Side-chain swaps in a minibinder against a DNA repair methyltransferase

The target was methylated-DNA--[protein]-cysteine S-methyltransferase, which repairs DNA by transferring an alkyl group from guanine to one of its own cysteines. The site spanned several helices and adjoining loops, where lysines and an arginine lay among aromatic side chains. All structures and binding outcomes here came from computation, and none was measured.

Target sequence: MDFKEKCYKLVKKIPKGKITTYKEIAEALGTKGYRAVGNALHNNPNLVVIPCHRVVKSNGEVGGYVEGIERKIELLKKEGIPIKNNRIINFEKYFFRLNKKFK

Starting binder, 82 residues: NEEEEEEEELLEELIEQDEMAWEIGEEKAKELGFSKKERKKLERYIDNFLEDNQDVAGPEEFFKIFFPYLEKKIKIILKERQ

Co-folded model of the target and the binder:
Amino acid sequence: MDFKEKCYKLVKKIPKGKITTYKEIAEALGTKGYRAVGNALHNNPNLVVIPCHRVVKSNGEVGGYVEGIERKIELLKKEGIPIKNNRIINFEKYFFRLNKKFK
Amino acid sequence: NEEEEEEEELLEELIEQDEMAWEIGEEKAKELGFSKKERKKLERYIDNFLEDNQDVAGPEEFFKIFFPYLEKKIKIILKERQ
């Protein structure tokens, strides 16, 4: 399974109404390849099945999205995640921990 | 297919660059004799850099911004040293 397929498998585990981070995904894969994770998610072939909008930055910023940051914010808000000034409010409440769940 | 192969090569290159940035930071911490607390601060700075610069393409552009960033953060850590 190549790197992007591993990323997508982990992203599929993020429940509706929860978020994780590029750092959390990379560390679950045993790497510091944070940019590679971001690139793989930007090239997501199926936004319906692979919920890349649930992956944000560790500093609480929403981050980029293949369909633009406004759409990402819209999707997150529909899932009950509060966002102000492009930042997740009460980040720790919505954080989903992967804990190297790949394998 | 050729497009999937090129994408995988790009991802591997990005992984190598990020891993190299970490190795450089670790080598600097060793060279400067950073304490456990100082190493943790530097690691956090590098983590933030990697997450903040996800859109930076190519190794030349990446390291052109990484080295000044790293130097600045190391100076901050050294100023806080007793």

Initially, the binder's first helix laid L11 and I15 against target F3 and A36, while its D18 paired with target R35. The second helix faced target K23, Y34, K57 and S58. Each step was built on the best design so far, called the reference, and compared with it.

1. W22F with Q54W was predicted to boost binding. In the first helix, F22 kept the contact with target K32 and added Y34. In the loop after the second helix, glutamine had rested against target R35, whereas tryptophan also reached G38 and H42. Broader coverage by the large ring may have helped, though neither swap was tested alone. Both entered the reference.

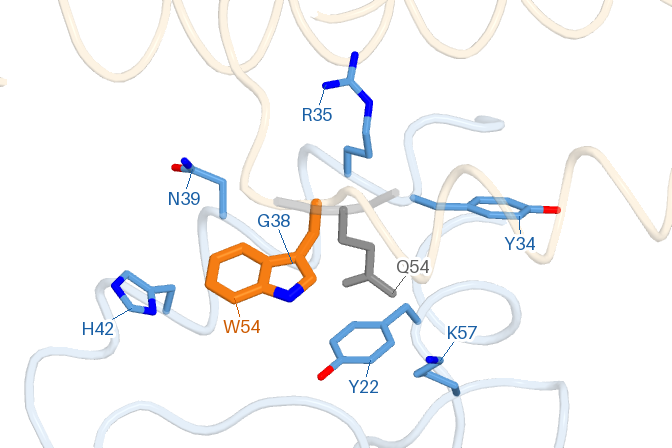
Q54W, with the old side chain gray, the new one orange, and target residues including R35, G38 and H42 blue. These views use one predicted model apiece and draw its polar contacts as dashes; a bond that most other predictions lack is treated as absent in the text.

2. E12M also boosted predicted binding, and was kept. This first-helix glutamate had made no lasting contact, but methionine settled against target F3, and binder E8 gained a hydrogen bond to that residue's backbone. The flexible nonpolar chain probably extended the hydrophobic patch formed by binder L11 and I15.

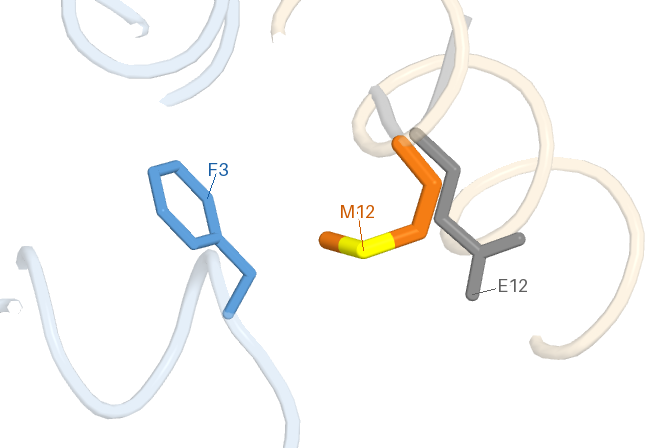
E12M beside target F3.

3. E51W, in the second helix, was predicted to diminish binding greatly. Glutamate had fitted among target Y22, Y34, K57 and S58, hydrogen bonding to the K23 and S58 backbones and the S58 side chain. The variant could not be placed reliably, but a bulky indole would be a poor substitute for a carboxylate accepting those bonds.

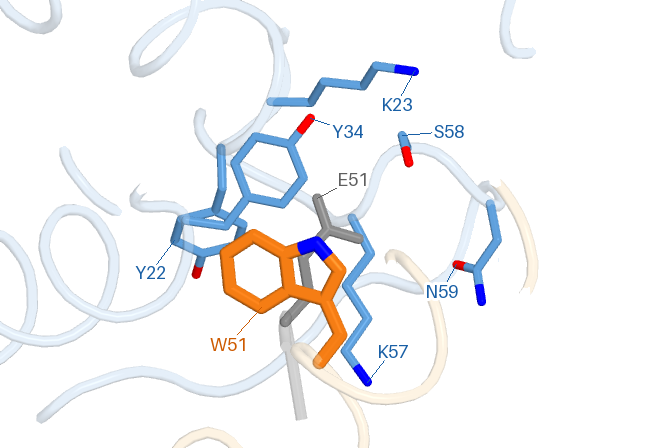
E51W with target Y22, K23, Y34, K57 and S58.

4. Pairing L11M with D47W sharply diminished modelled binding. In the first helix, methionine kept leucine's neighbours and added target A40. In the second, tryptophan still lay against target K23 and Y34, but without aspartate's salt bridge to the former or hydrogen bond to the latter. Those polar losses were a plausible cause, although L11M may have contributed.

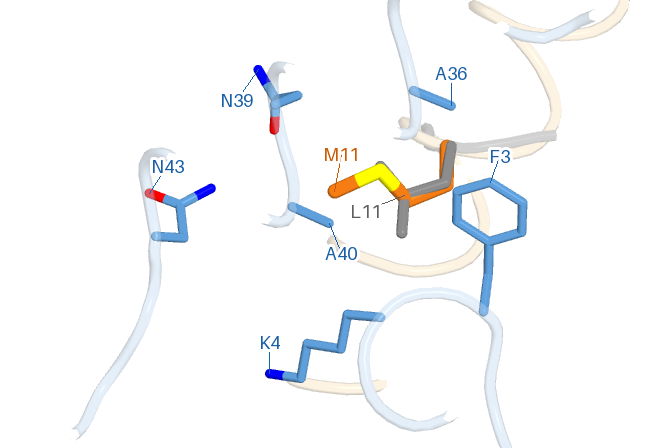
L11M near target F3, A36, N39 and A40.

5. W54Q and I65K together were predicted to diminish binding severely. The loop gave up the ring covering target R35, G38 and H42, and no dependable pose emerged. Since the starting design had docked with Q54, the lysine may have mattered too: binder I65 had no stable target contact, but a charge there could have disturbed third-helix packing.

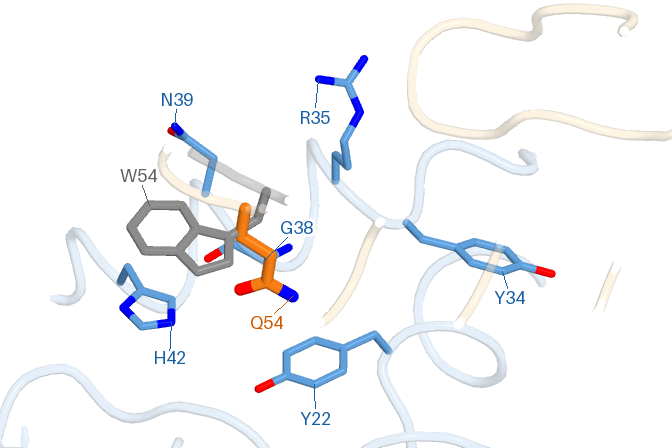
W54Q overlaid on the reference pose, near target R35, G38 and H42.

6. D52Q alone greatly diminished expected binding. This second-helix aspartate had formed a salt bridge with target K57, despite the nearby negative charge of target E61. Glutamine only grazed target K57 and N59, and binder contacts with target Y22, Y34 and R35 thinned. The charge pair apparently outweighed any repulsion.

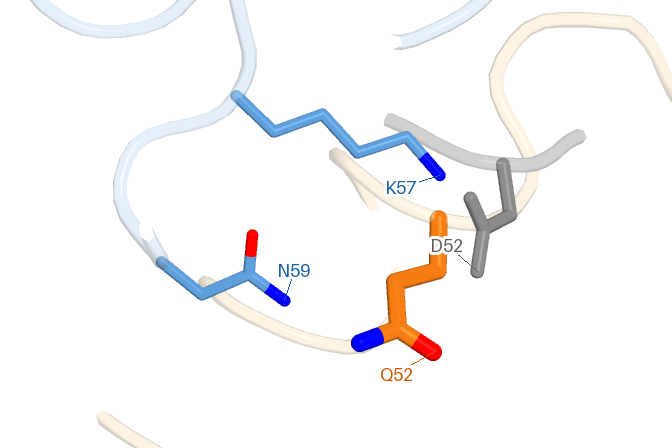
D52Q beside target K57 and N59.

7. P59A left predicted binding about the same. Neither residue engaged the target steadily from this third-helix position, and the reference kept its proline.

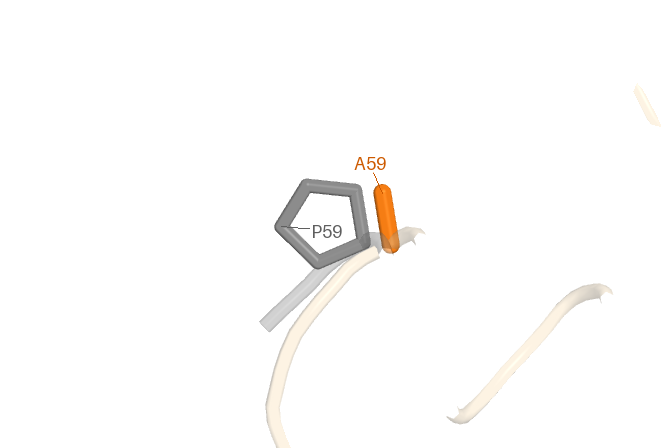
P59A, with no target residue close enough to draw.

8. The combination of L50I and E71D was predicted to diminish binding. Second-helix leucine had touched target Y34 and R35, while isoleucine, which branches nearer the backbone, retained only Y34. Third-helix position 71 had no steady partner either way. New polar contacts appeared elsewhere, so the interface offered no clear explanation.

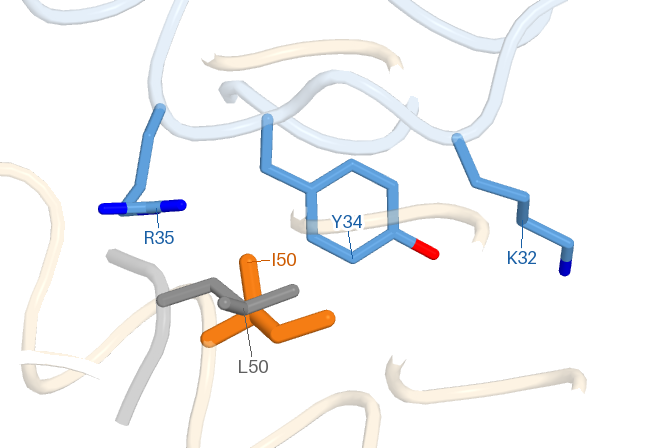
L50I with target K32, Y34 and R35.

9. With E51D, computed binding diminished steeply. Aspartate preserved the charge, yet merely brushed target K57 and made none of glutamate's hydrogen bonds to target K23 and S58. Being one methylene shorter, it probably could not reach them, which suggested that length mattered as well as charge.

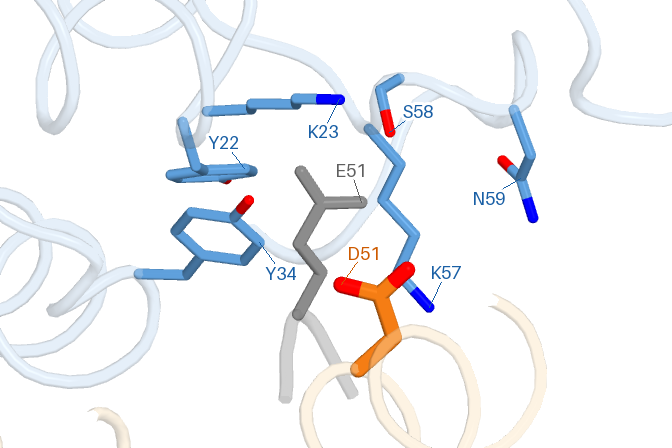
E51D near target K23, K57 and S58.

10. E19Q, F22Y and E51W were jointly predicted to diminish binding greatly. In the reference, first-helix E19 had hydrogen bonded to target T31, and F22 had leaned on target K32 and Y34. The variant had no trustworthy placement. E51W alone had done the same in step 3, so little could be learned about the other swaps.

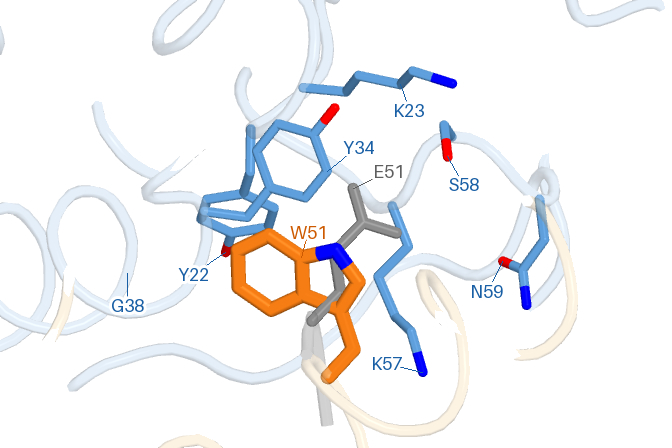
E51W among target Y22, Y34, K57 and S58.

11. A57L, K64R and P68K were jointly predicted to boost binding greatly, and all were carried forward. Loop alanine had made no regular contact, and leucine only skimmed target R35 and N39. Third-helix positions 64 and 68 remained without steady partners, while binder L50 lost touch with target R35. These contacts did not explain so large a gain. Replacing proline might have steadied the helix, but no swap was isolated.

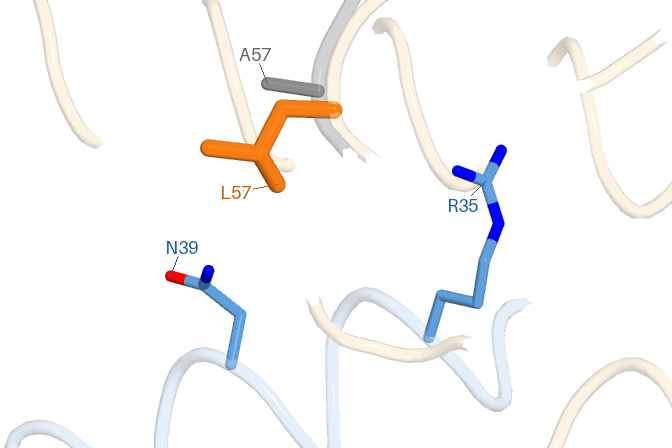
A57L beside target R35 and N39.

12. E51W plus D52Q strongly diminished predicted binding. Tryptophan lay against target Y22 and K57 without glutamate's hydrogen bonds, and glutamine lost the salt bridge to target K57. Each swap had already fared badly alone, and the newer reference did not rescue the pair.

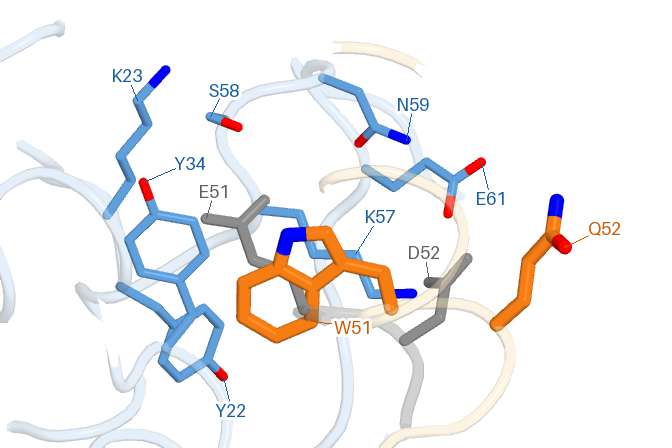
E51W and D52Q with target Y22, K57, S58 and E61.

13. For E51I, the prediction was greatly diminished binding. Isoleucine preserved contact with target Y22, Y34 and K57, but the hydrogen bonds to target K23 and S58 disappeared. Nonpolar contact seemed unable to replace that polar anchoring.

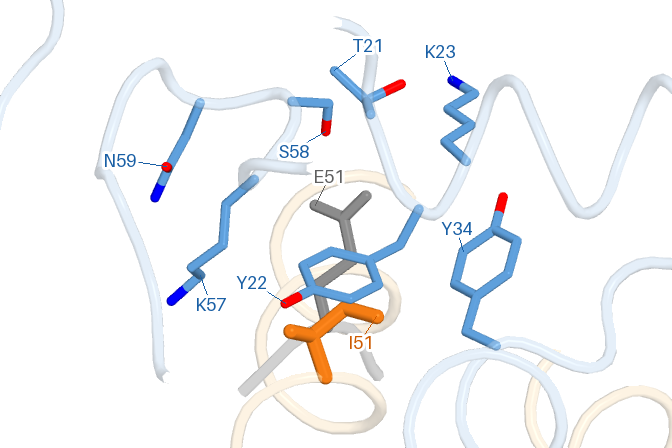
E51I among target Y22, Y34, K57 and S58.

14. Making Q17M, D18S and F62R at once was predicted to diminish binding heavily. All three original residues had met target R35: first-helix Q17 by a hydrogen bond, D18 by a salt bridge, and third-helix F62 by packing. D18 had also bonded to the target backbone at Y34 and R35. No reliable pose was found, perhaps because this network was dismantled while a positive charge was introduced nearby.

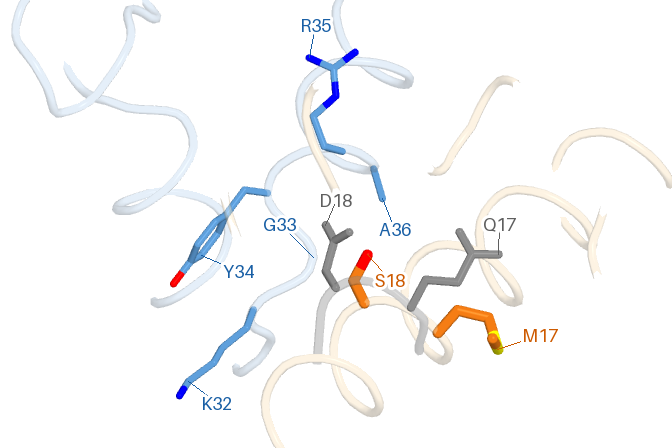
D18S and Q17M near target G33, Y34 and R35.

15. L50I, W54P and L78K diminished modelled binding by a wide margin. Tryptophan had spanned target R35, G38, N39 and H42, whereas proline scarcely reached R35. Isoleucine touched both target Y34 and R35 this time, and third-helix position 78 stayed off the interface. Losing the ring was the most visible cost, though the effects could not be separated.

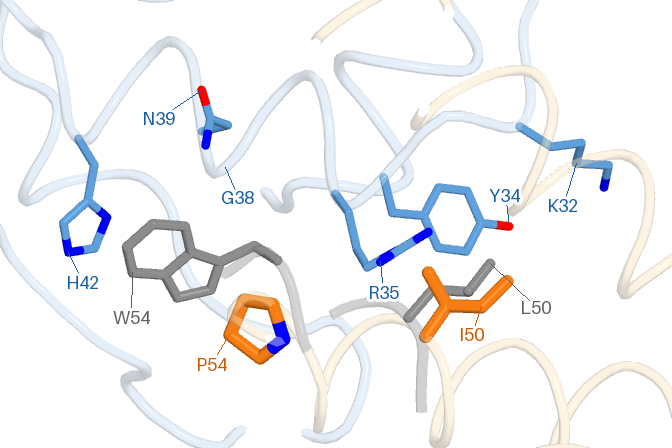
W54P and L50I with target Y34, R35, G38 and H42.

16. E51L with W54Q was predicted to diminish binding. Leucine traded glutamate's network for packing and a backbone hydrogen bond with target K57. Glutamine made only glancing contact with target Y22, R35 and G38, in place of tryptophan's broad coverage. The contacts did not show why the loss was milder than with other swaps at binder position 51.

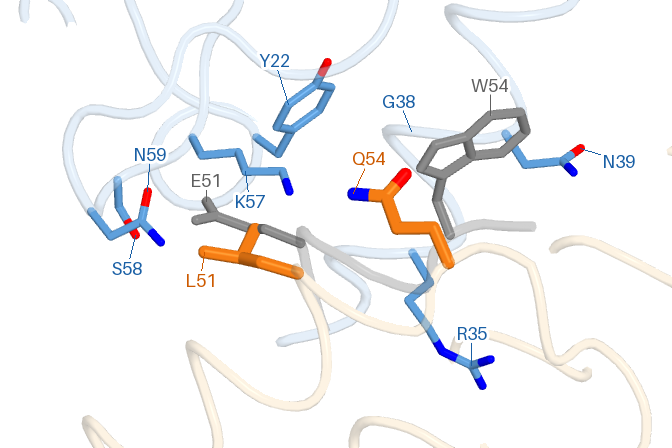
E51L and W54Q near target Y22, R35, G38 and K57.

17. I15M, in the first helix, diminished expected binding. Methionine kept target F3 and G33 as neighbours but exchanged A36 for T31. The compact, branched isoleucine probably fitted better against the small alanine.

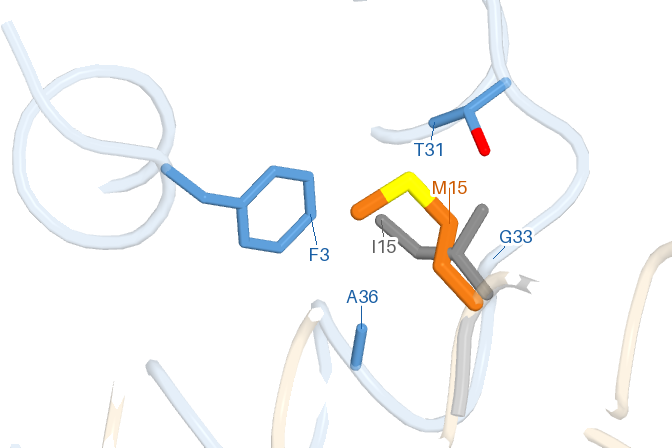
I15M with target F3, T31, G33 and A36.

18. Together, D47E and W54Y were predicted to diminish binding. Glutamate retained the salt bridge to target K23, but lost the hydrogen bond to target Y34 and approached the like charge of target E27. Tyrosine covered target R35, G38 and H42 but missed N39. Either conservative swap could have been responsible.

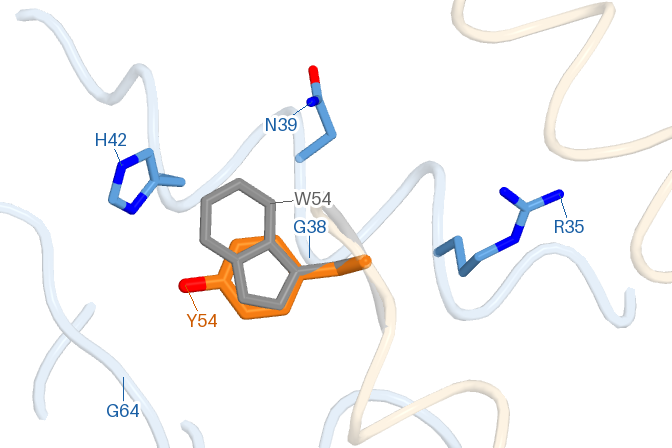
W54Y beside target R35, G38, N39 and H42.

The best design overall came from step 11 and carried E12M, W22F, Q54W, A57L, K64R and P68K. It was predicted to bind far better than the start, with a confidently modelled interface.

Final sequence: NEEEEEEEELLMELIEQDEMAFEIGEEKAKELGFSKKERKKLERYIDNFLEDNWDVLGPEEFFRIFFKYLEKKIKIILKERQ

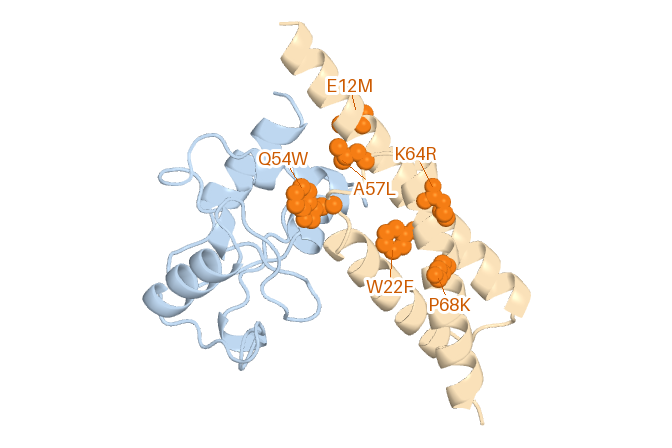
The final complex, with the target pale blue, the binder pale orange, and side chains changed from the start as orange spheres.

Against this target, the predictions favored precisely placed acids on the binder. The clearest cases were E51, long enough to hydrogen bond to target K23 and S58, and D52, paired with target K57. Combined swaps also supported keeping D18 opposite target R35, and D47 opposite target K23 and Y34.

Around those anchors, they favored nonpolar binder residues M12 and I15 against target F3 and, less certainly, a broad ring at binder position 54 across target R35, G38 and H42. Binder F22, L57, R64 and K68 were favored only as parts of combinations. The predictions argued against shortening binder E51 or making it hydrophobic, neutralizing D52, putting methionine at position 15, and stripping away the side chains that surrounded target R35.